# Reshaping a minibinder for hemerythrin

The target is hemerythrin, with the sequence: MGKHAIPEPYKWNDSFQVFYDSIDKQHQGLFDGVFAVEKAPGDGGKLAALVKIVGDHFSAEEAMMTAKNYPAFSDHKAKHDEFLGTIKGLSAPVDGKTVDFAKDWLVNHIKEIDFGYKGKL

The starting minibinder is: SYEGMTPEQMIDKAMDADDGQDEMMSLVNKYKKLGEYDGKAAAIAKELMKLMVEKYDEEKERRAKRAAQQ

Here is the predicted structure of the unmutated complex.
Amino acid sequence: MGKHAIPEPYKWNDSFQVFYDSIDKQHQGLFDGVFAVEKAPGDGGKLAALVKIVGDHFSAEEAMMTAKNYPAFSDHKAKHDEFLGTIKGLSAPVDGKTVDFAKDWLVNHIKEIDFGYKGKL
Amino acid sequence: SYEGMTPEQMIDKAMDADDGQDEMMSLVNKYKKLGEYDGKAAAIAKELMKLMVEKYDEEKERRAKRAAQQ
């Protein structure tokens, strides 16, 4: 259970800014992807799209970290791999408790982990 | 260590960690990987995944209940 409030409706807002335009845009896409699954939990296409968007975002964020030799890269990637592995195991329909778990993870990952790279990439 | 624990005991311990969601997911993914070679480990992975989501939901509801009483 994380420390940060989950926005309702589930949408990115300025409190999540990391101040890299590409990453902030990708984060908005993650919020939209989770929200789409929430509103249509039986839609396997929306689940597959979420998994793809999450994977592509993690790869892009990790590439920025490796390009700068970011000291916490390995620990950060480990958290990415764990979440991606978890959502790859899901099947539609996606249970509402599982959606809430994912919402909480994403909010707290951004504010507790991603905020660590502000100004360093 | 999780040695000698039932799946429920493992999840309860993992949830108490500082980053409990990440610790619980790490535990699930460990057993998923072992499950590629061992059907018993694969069954444990499925049980851990279910317990992880259930324990998170129980904690969420517990917090919502406390907030409504304040």

All structures and effects described here come from a structure prediction model rather than from measurement, and real binding may differ.

## The loop and the patch around target Phe101

The first candidate carries Asp18Glu, and its predicted binding is stronger than that of the starting design. Binder position 18 lies in the loop before helix 2, where neither side chain makes lasting contact with the target. Glutamate keeps the negative charge and adds a methylene group, but the contacts do not explain the gain. This candidate becomes the reference, the best design so far, on which further replacements are made and judged.

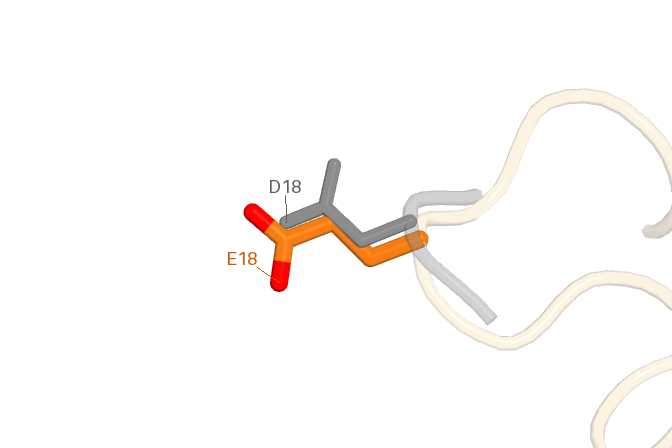
Asp18Glu has no target residue near enough to draw; in the close-ups, the old side chain is gray, the new one orange and any target residues blue. Throughout, dashed lines are the polar contacts of just the one model drawn; the text follows the consensus of the predictions, so the two can differ.

Next comes Leu27Ile + Val53Phe, and predicted affinity rises. Position 27, in binder helix 2, has no stable target contact before or after. In helix 3, Val53 rests against target Lys97 and Thr98, while phenylalanine keeps both and also reaches Leu90 and Phe101. Elsewhere, binder Gln21 gains contact with target Asp104, and binder Asp57 loses its salt bridge to Lys97. A large ring covering more hydrophobic surface is a plausible cause, although the two replacements are not tested separately. Both pass into the reference.

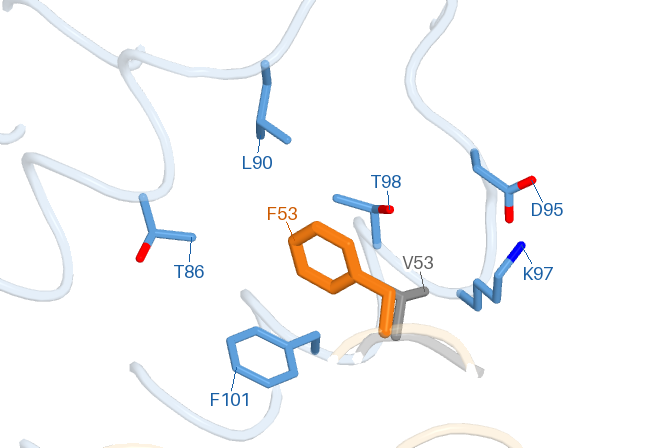
Val53Phe is shown with target residues including Leu90, Lys97, Thr98 and Phe101.

With Asp19Gln + Phe53Val, predicted binding is much weaker. Asp19, in the binder's loop, forms a salt bridge with target Lys79, whereas neutral glutamine only grazes Lys79 and Ile113. Returning to valine at 53 gives up target Leu90 and Phe101, though binder Asp57 recovers its salt bridge. Losing the charge pair and losing the hydrophobic cover may both contribute, and neither replacement is kept.

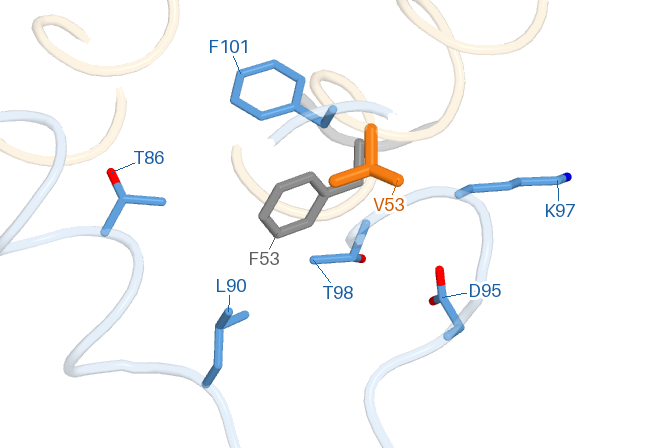
Phe53Val is shown opposite target Leu90, Lys97, Thr98 and Phe101.

## The binding faces of helices 2 and 3

Met25Asn + Glu59Pro is predicted to impair binding severely. Binder Met25 sits at the heart of the interface, against target Glu82, Phe83, Thr86, Phe101 and Trp105, while Glu59 in helix 3 just brushes target Met1. The candidate cannot be placed reliably on the target, so its new contacts are unknown. A short, polar asparagine seems ill suited to those aromatic neighbours, and proline tends to break helices. Either could be responsible, and the reference stands.

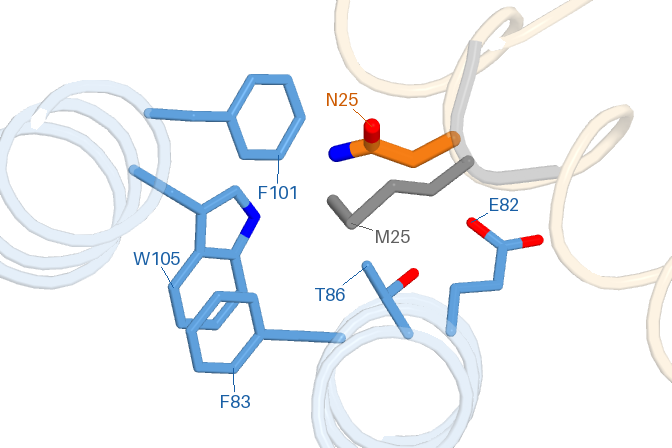
Met25Asn, laid onto the reference's pose, is shown among target Glu82, Phe83, Thr86, Phe101 and Trp105.

Predicted affinity falls sharply for Phe53His + Arg63Ile, both in helix 3. In the reference, Phe53 covers target Leu90 and Phe101, and Arg63 leans on target Met1. The model finds no dependable arrangement for this candidate. Histidine is smaller and more polar than phenylalanine, so it may cover the patch poorly, but isoleucine also removes the reach and charge of arginine. Both are dropped.

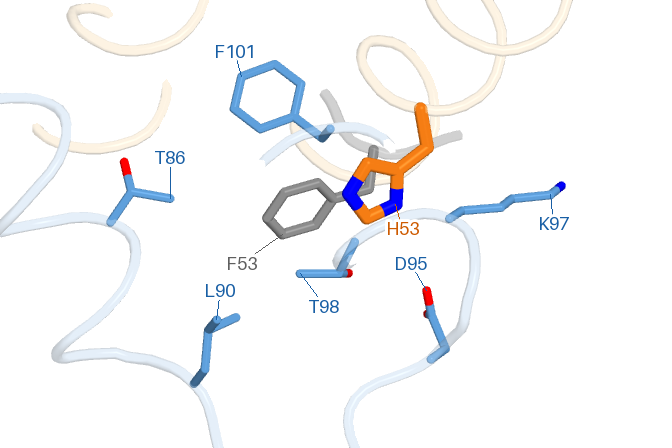
Phe53His appears beside target Leu90, Lys97, Thr98 and Phe101.

The pair Ser26Arg + Lys60Asp gives far weaker predicted binding. Beforehand, binder Ser26 hydrogen bonds to target Glu82, and binder Lys60 touches target Met1 and forms a salt bridge with Asp100. Afterwards, the binder's position is too uncertain to read contacts from. Aspartate at 60 would face an acidic former partner, so repulsion is a reasonable guess, though the arginine cannot be ruled out. The reference is unchanged.

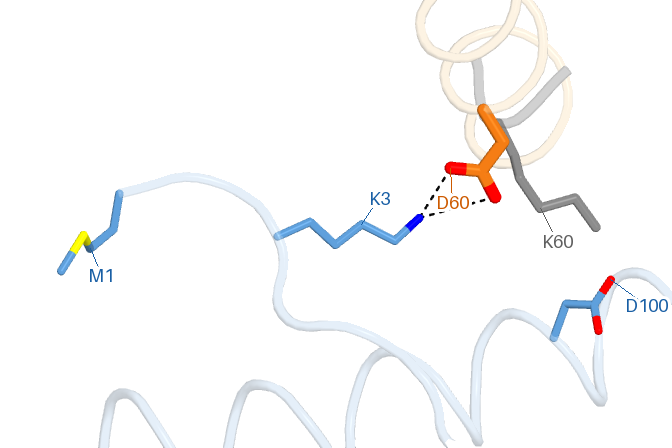
Lys60Asp is shown with target Met1, Lys3 and Asp100.

## Helix 2 opposite target Lys79 and Glu82

Asp22Tyr + Ser26Lys is predicted to improve binding greatly. Binder Asp22 has a salt bridge to target Lys79 and a hydrogen bond to Trp105. Tyrosine gives up both and lies against target Ala78, Lys79 and Glu82. One helical turn along, Lys26 rests on Glu82 in place of serine's hydrogen bond. Binder Tyr56 also moves its hydrogen bond from the backbone of target Asp100 to that of Gly2, while binder Gln21 and Met25 lose touch with target Asp104 and Trp105, respectively.

The broad ring may cover the target helix better, and lysine brings a positive charge near an acidic residue, though no salt bridge is seen. The credit cannot be divided, and both join the reference.

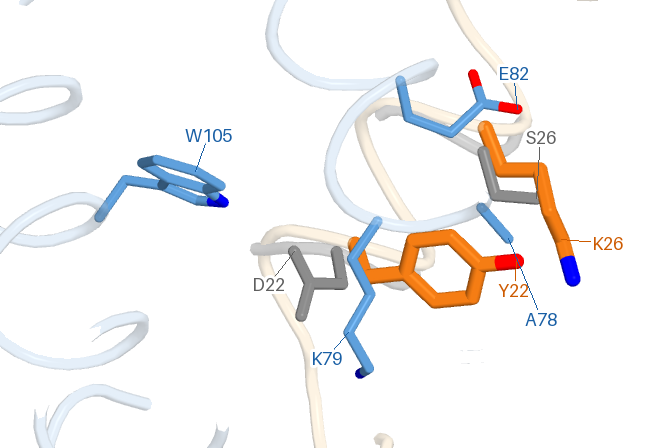
Asp22Tyr + Ser26Lys is shown with target Ala78, Lys79, Glu82 and Trp105.

Lys26Arg leaves predicted affinity about where it is. Arginine lies against target Glu82 just as lysine does, suggesting that either long, positive side chain serves here. It also hints that Lys60Asp was the more damaging half of the earlier pair, although binder position 22 has changed since then. The reference keeps lysine.

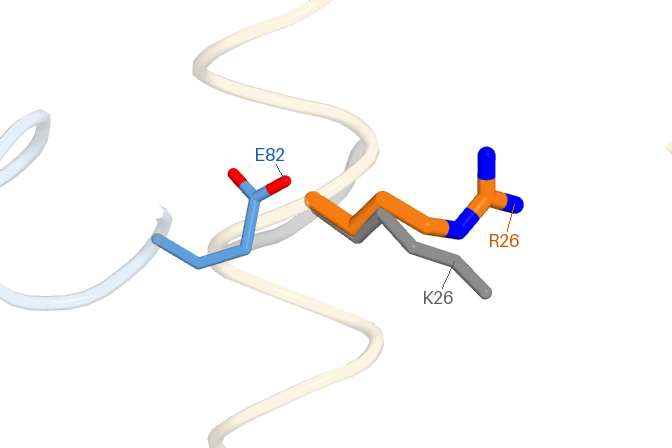
Lys26Arg is shown next to target Glu82.

## Helix 3 and the target's N-terminus

For Lys55Gly, predicted binding is much weaker. Binder Lys55 has no persistent contact with the target, yet with glycine there the model cannot settle on a binding arrangement. Lost contacts at this position therefore offer no explanation. Glycine is flexible and favors helices poorly, so it may destabilize the stretch that presents binder Met52, Phe53 and Tyr56. Lysine stays.

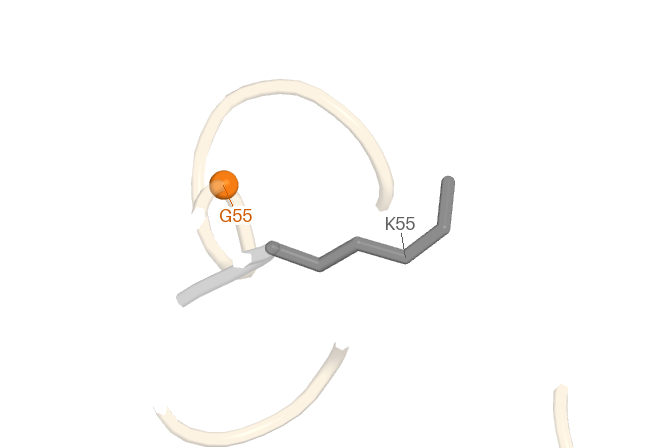
Lys55Gly is shown with no target residue close enough to include.

Tyr56Trp makes little difference to predicted binding. At this binder position, both rings contact target Met1, Phe101 and Asp104, and both hydrogen bond to Asp104. Tryptophan lacks tyrosine's bond to the Gly2 backbone, which suggests that this bond is dispensable or that the larger ring compensates. The reference retains tyrosine.

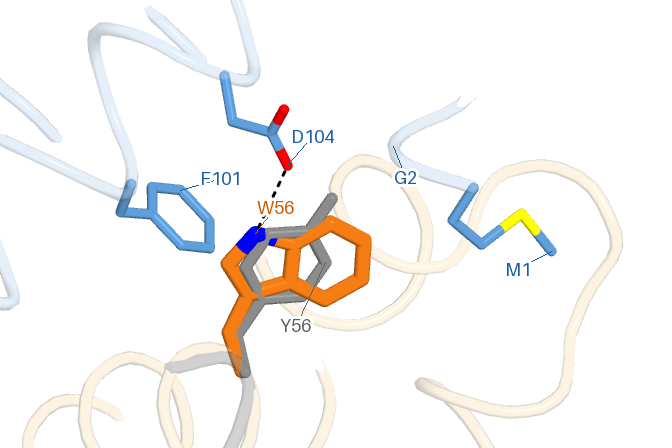
Tyr56Trp is shown with target Met1, Gly2, Phe101 and Asp104.

## Helix 1 and the edge near target Gly85

Predicted affinity falls with Glu8Lys + Asp12Asn. Both positions are in binder helix 1, and neither holds a target contact before or after. Elsewhere, binder Met15 comes against target Met1, and binder Tyr56 trades its hydrogen bonds with target Gly2 and Asp104 for contact with Asp100 and a bond to its backbone. The replacements make helix 1 less negative and may act indirectly, but the cause is unclear. They are not carried forward.

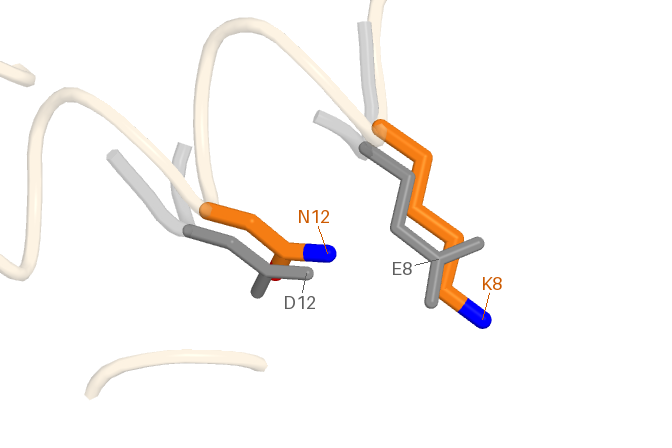
Glu8Lys + Asp12Asn is shown with no target residue in drawing range.

Asp12Asn + Lys32Met is predicted to bind about as well as the reference, which stays in place. Position 12 still makes no stable contact. In helix 2, Lys32 hydrogen bonds to the backbone of target Gly85, whereas methionine only skims Gly85, Thr86 and Gly89. Binder Asn29 gains a bond to the backbone of target Thr86, and binder Met49 loses contact with target Leu90. These small shifts may cancel out.

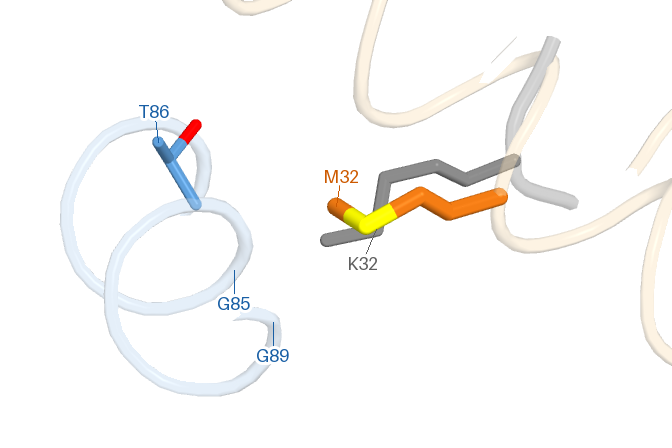
Lys32Met, from the candidate with Asp12Asn, is shown near target Gly85, Thr86 and Gly89.

## The hydrophobic centre

With Met25Leu + Phe53Leu, predicted affinity falls steeply. Binder Leu25 meets the same target residues as methionine: Glu82, Phe83, Thr86 and Phe101. Binder Leu53 keeps target Thr98 and Phe101 and touches Lys97, but no longer reaches Leu90. Binder Gln21 loses its contact and backbone hydrogen bond with Phe101, and binder Lys32 loses its bond to Gly85, although binder Lys60 gains a salt bridge to target Asp100.

Both positions remain hydrophobic, so shape and reach probably matter as well. Which leucine costs more is unresolved, and neither is kept.

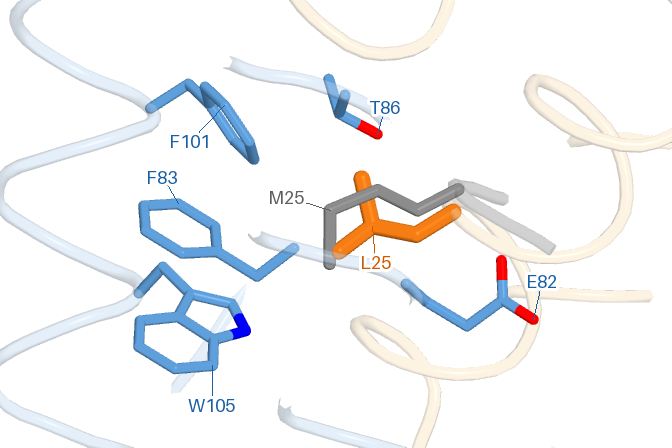
Met25Leu is shown among target Glu82, Phe83, Thr86, Phe101 and Trp105.

## Around the rim

Glu59Leu is predicted to impair binding greatly. In the current reference, this helix 3 glutamate lies against target Met1, while leucine has no lasting target contact. Binder Tyr56 also loses Met1 and its bond to the Gly2 backbone. Binder Asp57 swaps close packing with target Lys97 for a salt bridge, and binder Arg63 gains one with target Asp104. These charge pairs apparently fail to offset a looser hold on the target's N-terminus, and glutamate remains.

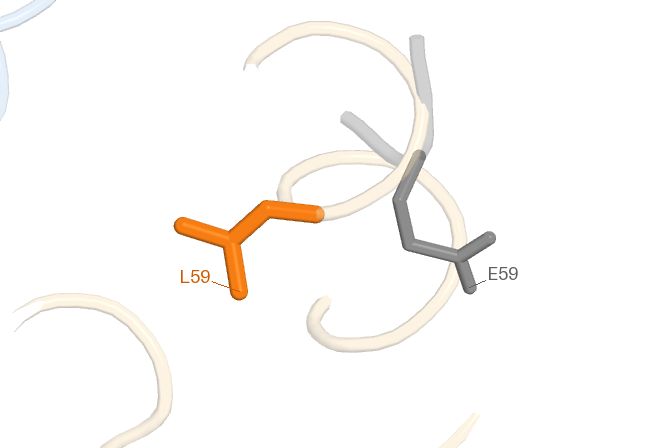
Glu59Leu is shown with the old binder laid onto the new pose and no target residue near enough to draw.

Predicted binding is essentially unchanged by Glu8Lys + Lys32Met. Binder position 8 still has no stable contact, and Met32 gives up the Gly85 bond as binder Asn29 gains one to target Thr86. Binder Met49 shifts from target Leu90 to Gly89, and the backbone partner of binder Tyr56 changes from Gly2 to Asp100. Glu8Lys and Asp12Asn are thus each tolerated alongside Lys32Met, so neither can be singled out for their earlier joint loss. The reference holds.

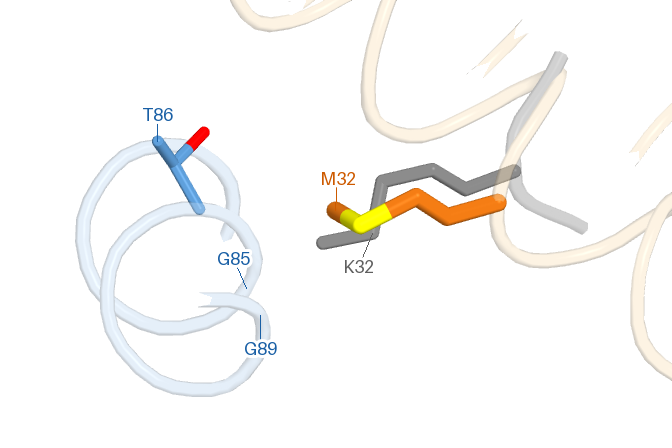
Lys32Met, from the candidate with Glu8Lys, is shown beside target Gly85, Thr86 and Gly89.

Lys32Met + Glu61Ala leaves predicted affinity level. Position 61, in binder helix 3, makes no steady contact as either residue. Met32 again only skims the target around Gly85, with binder Asn29 gaining the Thr86 backbone bond and binder Met49 losing Leu90. The lysine's hydrogen bond seems replaceable, but neither replacement is adopted.

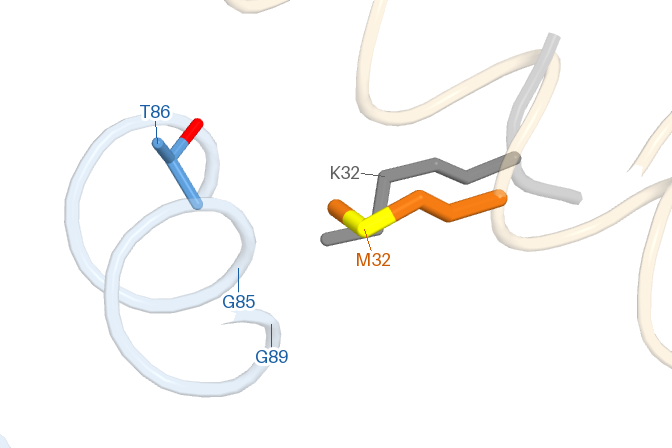
Lys32Met, from the candidate with Glu61Ala, is shown with target Gly85, Thr86 and Gly89.

## The whole interface

The best design overall carries Asp18Glu + Asp22Tyr + Ser26Lys + Leu27Ile + Val53Phe. Its predicted binding is far stronger than the starting design's, and its interface is modelled with confidence.

Its sequence is: SYEGMTPEQMIDKAMDAEDGQYEMMKIVNKYKKLGEYDGKAAAIAKELMKLMFEKYDEEKERRAKRAAQQ

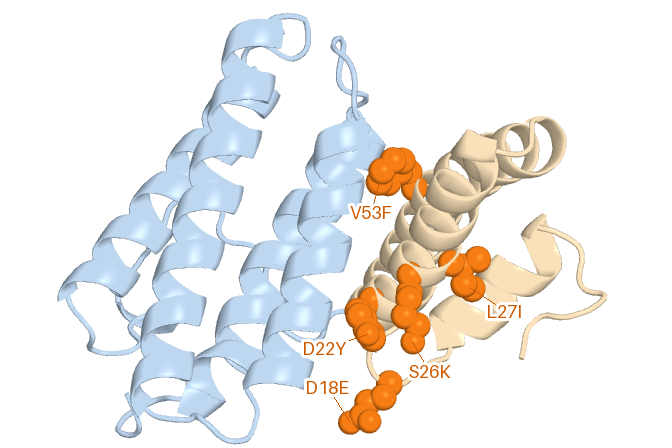
The final complex shows the target in pale blue and the binder in pale orange, with side chains that differ from the start as orange spheres.

The predictions favor a binder that covers the target's Phe83, Leu90 and Phe101 with well-fitting hydrophobic side chains: methionine at 25 and phenylalanine at 53, supported by Met49 and Met52. Binder position 56 suits an aromatic hydrogen bond donor, either tyrosine or tryptophan. Opposite target Ala78, Lys79 and Glu82, the favored combination is tyrosine at 22 with lysine or arginine at 26.

Around this centre, the favored design pairs binder Asp19 with target Lys79 and binder Lys60 with target Asp104. It keeps binder Glu59 against target Met1, and its Gln21 and Asn29 hydrogen bond to the target backbone. Position 32 accepts lysine or methionine.

The predictions argue most directly against glycine at binder position 55 and leucine at 59. Paired replacements, where the blame is less certain, also warn against proline in helix 3, smaller or more polar residues at 53, asparagine or leucine at 25, removing the charge at 19 or reversing it at 60, and replacing the acids at 8 and 12 together.